Side-chain swaps in a nanobody against a Salinisphaera GFA family protein

The surface this nanobody covers is made of several strands, a short helix and neighboring loops on a GFA family protein from unclassified Salinisphaera. It mixes small nonpolar side chains with charged ones. All structures and binding effects described here are computed, and none has been measured.

Target sequence: MIEGGCLCGAVRYAIAGALADIQVCHCRSCQKAQGTAFATNIPVARDCFEWRRGQAEICDYESSPGKHRLFCGRCGSPLISRRDDAPDAARVRAGTLDAPVHARIASQAFVAETPCWWPPAADVVCFDGARSETGG

Starting nanobody (VHH): EVQLLESGGGLVQPGGSLRLSCAASGRTLNIAIMAWFRQAPGKERELVSEIGFLGRTNYADSVKGRFTISRDNSKNTLYLQMNSLKPEDTAVYYCNAKSYDGILRYDYWGQGTLVTVSS

Co-folded model of the target and the binder:
Amino acid sequence: MIEGGCLCGAVRYAIAGALADIQVCHCRSCQKAQGTAFATNIPVARDCFEWRRGQAEICDYESSPGKHRLFCGRCGSPLISRRDDAPDAARVRAGTLDAPVHARIASQAFVAETPCWWPPAADVVCFDGARSETGG
Amino acid sequence: EVQLLESGGGLVQPGGSLRLSCAASGRTLNIAIMAWFRQAPGKERELVSEIGFLGRTNYADSVKGRFTISRDNSKNTLYLQMNSLKPEDTAVYYCNAKSYDGILRYDYWGQGTLVTVSS
């Protein structure tokens, strides 16, 4: 069982099973939501994700139609995102996991939107737009 | 592979109690959700209750307050305590486990155990 939570400790979650690898997103919405050059996302099946405590402190912001960003209302830590059109999965922010985190970055999406002060990692599969199966 | 074996069914009078058990064996490490379903004669199988790996529970409205689901992860065993039983609870009760490989879900089912509530 793998655990994580927000900065202030008010919100905690747990994940069953092993972590998938990290998917990075450089899109402008992710930059604004994270306050950094990218978001780090680990896809987790919804049945494998449970809130441990602090669920009442969670704020849900719909940043675009059907895209929800959940964060701690007390400290602001981004925790997960989810999409209405993919209800069986949550995307967990890798930085909220308790250390040590053994997941690796496997891909980077929207690298064309990367800010000029932050170059993408050179040895990871990159997509100019959304992550795709065909390398586009 | 996960194998599920139910026990504890039987005949009981209205107002009585039964405790169902479901022992899981095999590759149980990846089981996230366990559940009880039931199927009455001539009806579709319906969810009775489910429990997550941290103990978060859901109940069908028809059994809330009367049935209690619990899970012993150290024994890989699921329980259903059924109190205040009614004739409408008569059904074959099935154990279900949802196992995951990444985001891929696999459902496993037991053979079922019959519960009959009649005077």
């Amino acid at each position: 069982m793998i655990e994580g939570g927000c900065l202030c400790g008010a919100v905690r979650y747990a994940i069953a099973g092993a972590l998938a690898d990290i998917q990075v997103c450089h899109c402008r919405s992710c930059q604004k939501a994270q306050g950094t050059a990218f978001a780090t996302n680990i896809p987790v099946a919804r049945d494998c994700f449970e809130w441990r405590r602090g669920q009442a402190e969670i704020c849900d912001y719909e940043s675009s139609p059907g895209k929800h960003r959940l964060f701690c209302g007390r400290c602001g830590s981004p925790l997960i995102s989810r999409r209405d059109d993919a209800p069986d999965a949550a995307r967990v922010r890798a930085g909220t996991l308790d250390a040590p985190v053994h997941a690796r970055i496997a891909s980077q999406a929207f690298v064309a939107e990367t800010p000029c002060w932050w170059p993408p990692a050179a040895d990871v599969v990159c997509f100019d737009g959304a992550r795709s199966e065909t390398g586009g | 592979e996960v194998q599920l074996l139910e026990s504890g069914g039987g005949l009981v009078q209205p107002g009585g109690s039964l405790r169902l058990s479901c022992a899981a064996s095999g590759r149980t490490l990846n089981i996230a959700i366990m559940a009880w379903f039931r199927q009455a004669p001539g009806k579709e199988r319906e969810l009775v209750s489910e429990i997550g790996f941290l103990g978060r529970t859901n109940y069908a409205d028809s059994v809330k307050g009367r049935f209690t689901i619990s899970r012993d992860n150290s024994k890989n065993t699921l329980y259903l305590q059924m109190n205040s039983l009614k004739p409408e609870d008569t059904a074959v009760y099935y154990c279900n486990a949802k196992s995951y490989d990444g985001i891929l879900r696999y459902d496993y089912w037991g053979q079922g155990t019959l519960v009959t509530v009649s005077s």

Residues are numbered sequentially along each chain, without an antibody numbering scheme. At the start, binder A32 and I33 in CDR1 and Y100 in CDR3 gather around D47 on the target's helix. Binder F53 and L54 in CDR2 lie across target M1, A14, E50 and their neighbors. Each variant is made from the baseline, meaning the best design so far, and is compared with it.

The thing to know about G52D with L54F, both in CDR2, is that the pair weakens the predicted interaction. Binder G52 only grazes target E50, while L54 rests against target M1, A14, E50 and R52 and makes a backbone hydrogen bond to E50. The variant cannot be placed reliably on the target, so its contacts are unknown. An aspartate might be repelled by E50, or a phenyl ring might fit poorly where leucine sits, but this variant cannot separate the two. Neither swap is kept.

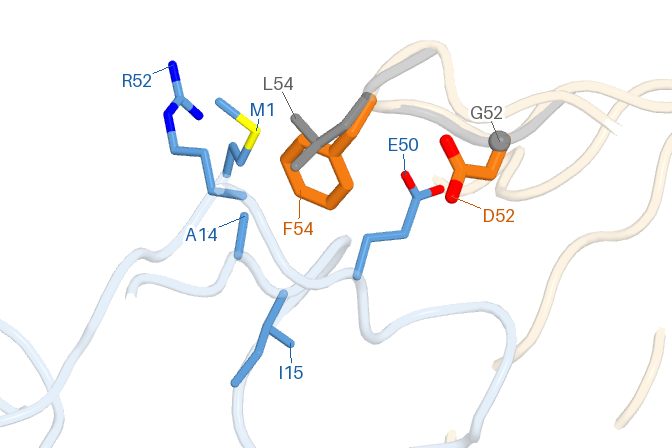
G52D and L54F laid onto the earlier design's pose near target M1, A14, E50 and R52, with old side chains gray, new ones orange and target residues blue. Each close-up shows one of several predicted models, with close polar atoms joined by dashes; the text follows the consensus of the predictions, so the two can differ.

R56Y in CDR2 and I103M in CDR3 together favor binding in the prediction. Binder R56 barely reaches target E50 and Q55, whereas tyrosine lies against E50 and hydrogen-bonds to the backbone of target W51. Binder I103 only brushes target V44 and A45, whereas the longer, flexible methionine settles onto both and reaches A89. Either improvement in fit could explain the gain, and both swaps enter the baseline.

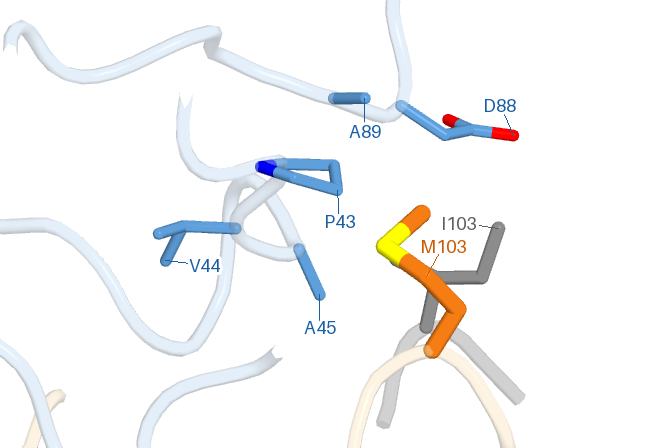
I103M beside target P43, V44, A45, D88 and A89.

L54F on its own brings a large predicted loss in complex formation. Leucine's packing against target M1, A14, E50 and R52 gives way to a complex with no dependable arrangement. Both side chains are hydrophobic, so the likely trouble is shape: a broad, rigid ring may not fit where a branched chain does. The baseline keeps L54.

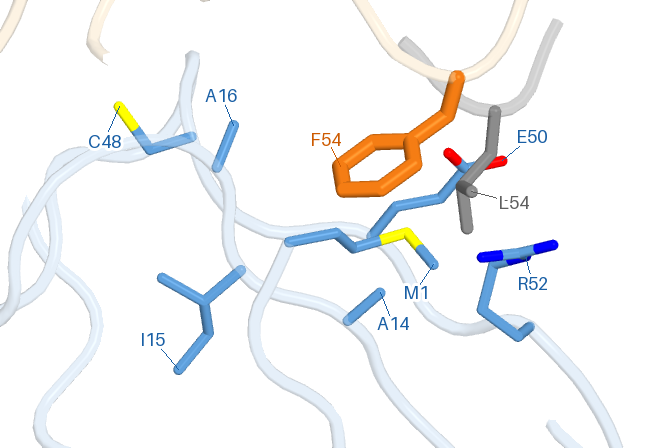
L54F among target M1, A14, E50, R52 and nearby residues.

Next come G52L and G55L in CDR2, and the result is expected to bind far more loosely than the baseline. Both glycines make only glancing contact with target E50, and with leucines there the model finds no convincing pose. Greasy side chains are poor partners for a carboxylate, and glycine allows backbone turns that leucine resists. Either effect could matter, and neither swap can be singled out. Both are dropped.

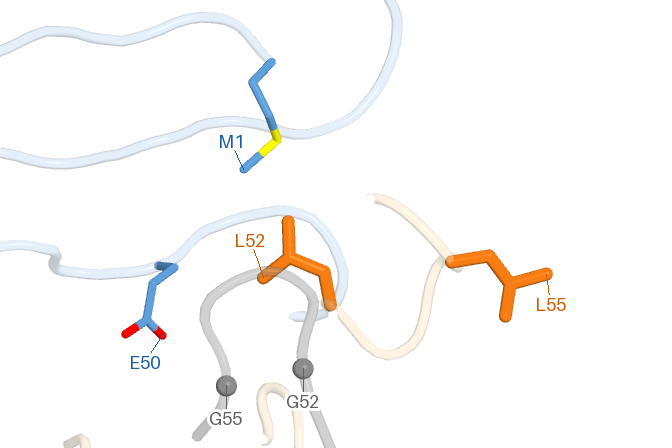
G52L and G55L near target M1 and E50.

What matters about G52R is that it strengthens the modelled interaction. Where glycine hardly meets target E50, the arginine packs against it, forms salt bridges with target D47 and E50, and hydrogen-bonds to the D47 backbone. Binder F53 and L54 lose their backbone hydrogen bonds to E50, but placing a positive charge between the acids appears to outweigh that cost. Position 52 evidently has room for a long side chain of suitable chemistry. The baseline takes on this R52, which is distinct from the target's own R52.

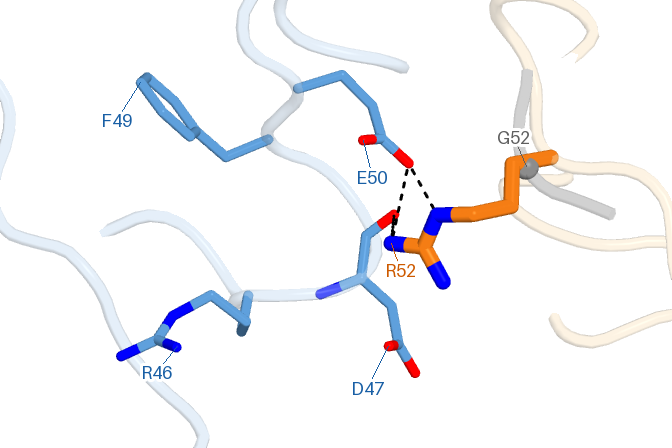
G52R with target R46, D47, F49 and E50.

F53L, within CDR2, strongly disfavors predicted binding. Phenylalanine spans target M1, A14, I15, A16, C48, F49 and E50, while leucine retains only M1 and A16. Binder N30 picks up packing on target G17, and binder R52 on D47, without making up the difference. Being hydrophobic seems insufficient here, since the smaller side chain does not cover what the flat ring does. F53 stays.

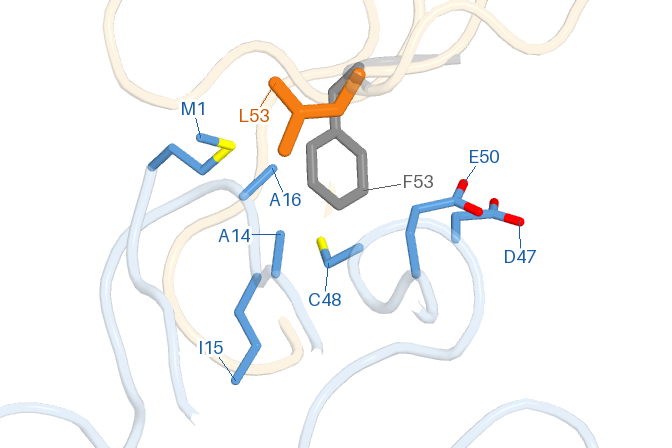
F53L amid target M1, A14, I15, A16, C48 and E50.

For Y100I in CDR3, the computed consequence is a large loss. Tyrosine lies on target A45, D47 and C48 and hydrogen-bonds to D47, whereas the isoleucine variant has no trustworthy placement. Isoleucine is shorter, branches close to the backbone and lacks both ring and hydroxyl, so lost packing and lost hydrogen bonding may both contribute. The baseline retains Y100.

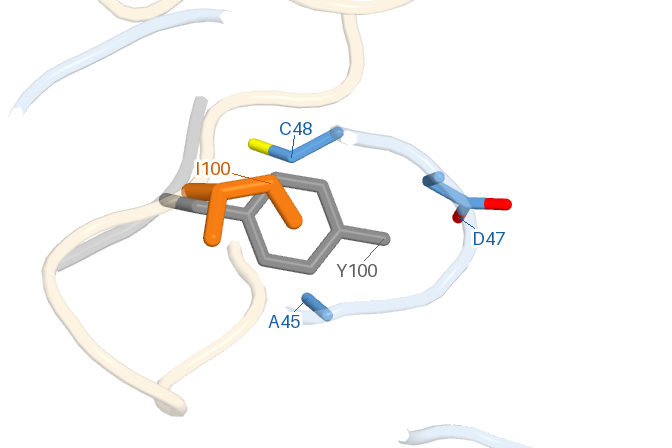
Y100I next to target A45, D47 and C48.

With F53Y under test, the nanobody is predicted to be a looser binder than the baseline. Tyrosine adds just a hydroxyl, yet phenylalanine's broad footprint shrinks to target M1 and A16. Binder R52 also loses its salt bridge to E50, and L54 comes away from target M1 and A14. Binder N30 gains packing on target G17 and A18 and a hydrogen bond to the A18 backbone. This pattern suggests that the nanobody shifts because the hydroxyl is hard to accommodate, and the swap is discarded.

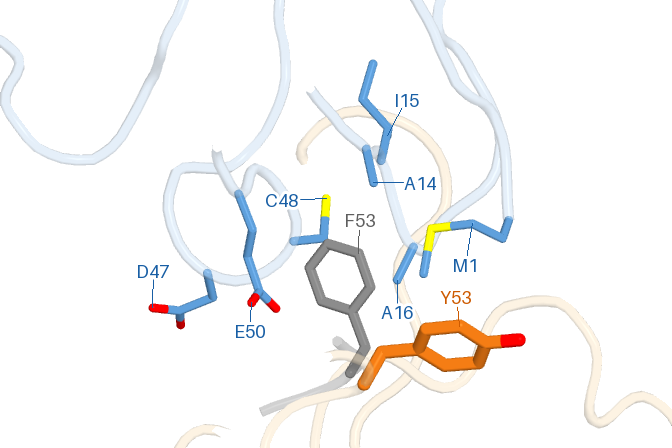
F53Y with target M1, A14, I15, A16, C48 and E50.

The thing to know about L29I in CDR1 is that it leaves the predicted interaction about the same. Leucine only skims target G17, and isoleucine makes no consistent contact. Exchanging similar side chains at the rim plausibly gives little to gain or lose, and the baseline keeps L29.

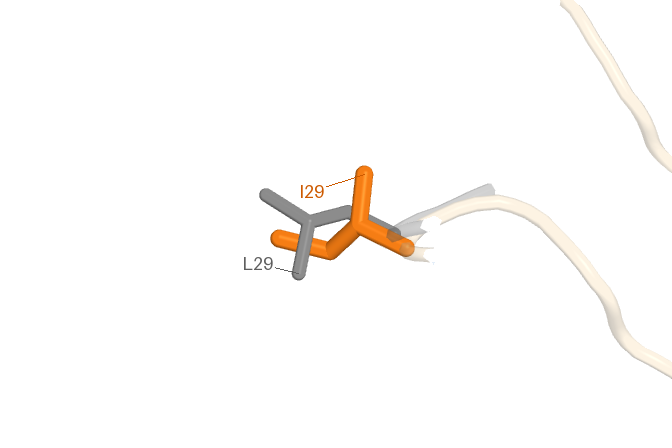
L29I, with no target residue close enough to be drawn.

L54N in CDR2 weighs heavily against binding in the model. Leucine's contacts with target M1, A14, E50 and R52 have no counterpart to inspect, because the variant's pose is uncertain. Asparagine is close to leucine in size but polar, and probably suits methionine, alanine and the carbon stems of charged residues poorly. Taken with L54F, this suggests that the site needs both nonpolar character and a particular shape. L54 remains.

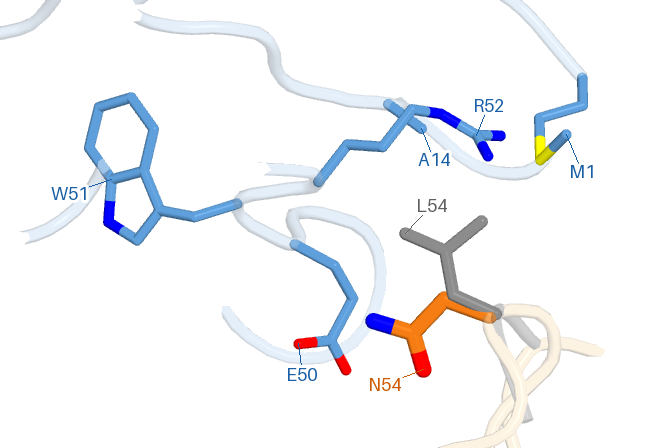
L54N laid onto the earlier design's pose beside target M1, A14, E50, W51 and R52.

A32F in CDR1 with R105T in CDR3 produces a large loss in predicted binding. Binder A32 sits against target D47 and C48, and R105 just reaches D47. After the swaps, no reliable complex emerges. The ring may crowd the helix, and threonine removes a positive charge near an acid, but their shares of the loss are unknown. Neither is carried forward.

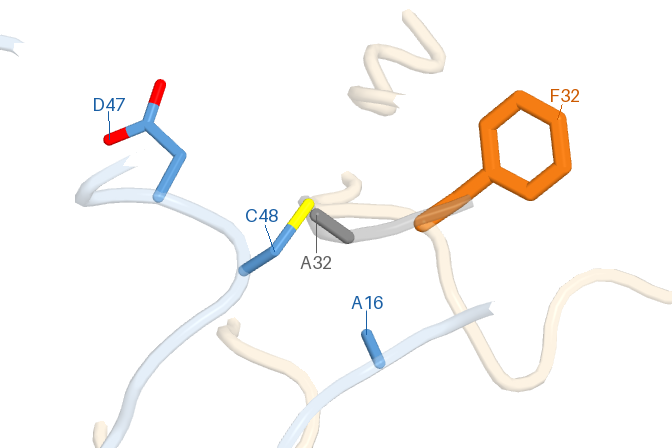
A32F laid onto the earlier design's pose near target A16, D47 and C48.

The next variant combines Y56S with M103I and is expected to bind more loosely than the baseline. Serine barely meets target E50, giving up tyrosine's packing and its hydrogen bond to the target W51 backbone. Isoleucine, the starting residue at 103, contacts target P43 and V44 where methionine covers V44, A45 and A89. Binder N30 gains a contact with target G17. Shorter reach at either swapped position could account for the decline, so Y56 and M103 stay without either earning separate credit.

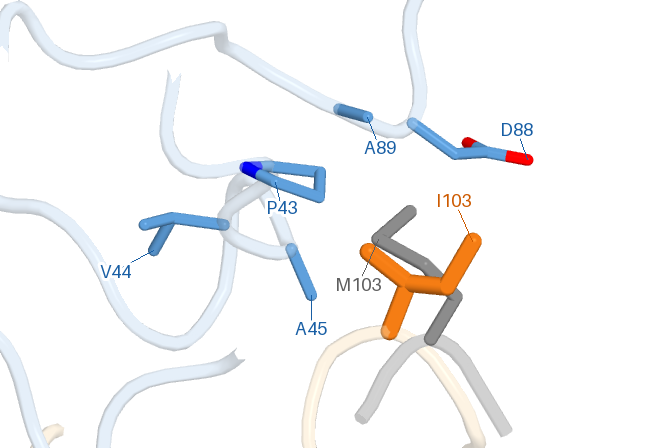
M103I alongside target P43, V44, A45, D88 and A89.

The main point about F53Y with Y100F is that the pair weakens the computed interaction. Binder Y53 again holds only target M1 and A16, and L54 again leaves M1 and A14, while binder N30 and A32 gain contacts along target A16 to A18. F100 keeps the ring's packing on target A45, D47 and C48. It loses the hydrogen bond to D47 and gains one between its backbone and that of target A18. The resemblance to F53Y alone suggests that swap contributes, leaving the effect of Y100F unresolved. The baseline is unchanged.

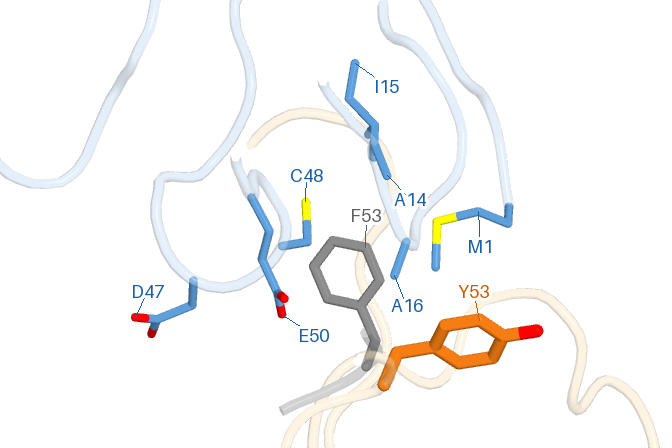
F53Y near target M1, A14, I15, A16, D47, C48 and E50.

L54F and Y100H together strongly disfavor modelled binding. In the baseline, L54 covers the patch around target M1 and A14, and Y100 lies against target A45, D47 and C48. The variant cannot be positioned with confidence. L54F alone causes a large predicted loss on an earlier baseline, so this says little about whether histidine's smaller, more polar ring could serve at 100. Both swaps are set aside.

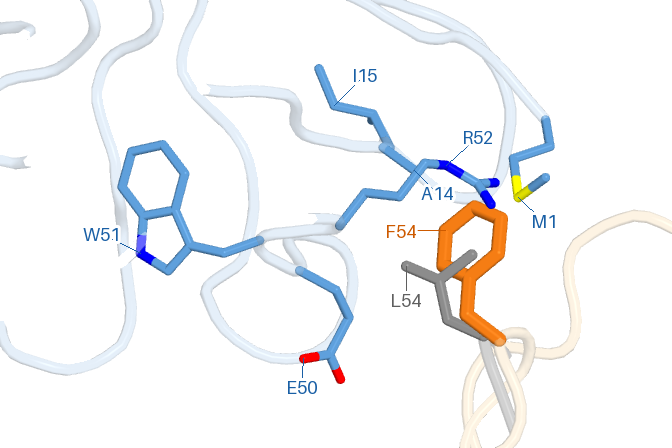
L54F laid onto the earlier design's pose among target M1, A14, I15, E50, W51 and R52.

For A32V in CDR1 with K98R in CDR3, the predicted consequence is a gain. Lysine scarcely contacts target D47, whereas arginine forms a salt bridge with it. Valine keeps alanine's packing on D47 but not on target C48, and binder R52 loses its hydrogen bond to the D47 backbone. The new salt bridge, perhaps allowed by arginine's longer reach, is a plausible source of the gain, although neither swap is tested alone. Both enter the baseline.

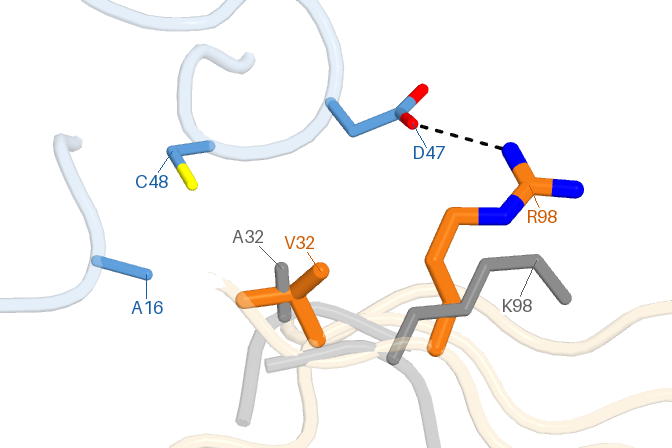
A32V and K98R with target A16, D47 and C48.

The best design overall carries A32V, G52R, R56Y, K98R and I103M. It is predicted to bind far better than the starting nanobody, and its interface is modelled with confidence.

Final sequence: EVQLLESGGGLVQPGGSLRLSCAASGRTLNIVIMAWFRQAPGKERELVSEIRFLGYTNYADSVKGRFTISRDNSKNTLYLQMNSLKPEDTAVYYCNARSYDGMLRYDYWGQGTLVTVSS

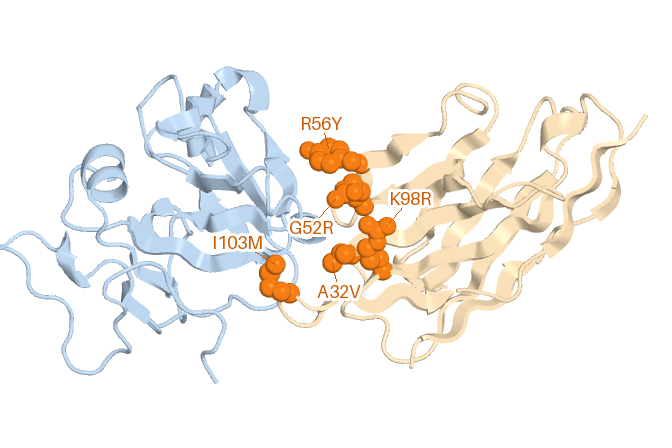
The whole final complex, with the target pale blue, the binder pale orange and side chains that differ from the start as orange spheres.

The predictions favor a binder that combines closely fitted packing with positive charge facing the target's acids. Binder F53, L54 and Y100 carry the core: an unsubstituted phenyl ring across target A14 to A16 and C48 to E50, a leucine against target M1 and A14, and a tyrosine on the helix. Around them, the favored design has arginine at 52 bridging target D47 and E50, arginine at 98 pairing with D47, and compact aliphatic residues at 32 and 33. Tyrosine at 56 reaches the backbone of target W51 and R52, and methionine at 103 covers target V44, A45 and A89. Of the retained swaps, only G52R is supported in isolation.

The predictions argue against leucine or tyrosine at binder position 53, phenylalanine or asparagine at 54, and isoleucine at 100. Evidence from paired swaps also advises caution about a bulky ring at 32, losing the arginine at 105, leucines at 52 and 55, and shorter side chains at 56 and 103. In these models, even conservative swaps in the core are costly, and the gains come with turning glancing contacts around it into close packing, hydrogen bonds and salt bridges.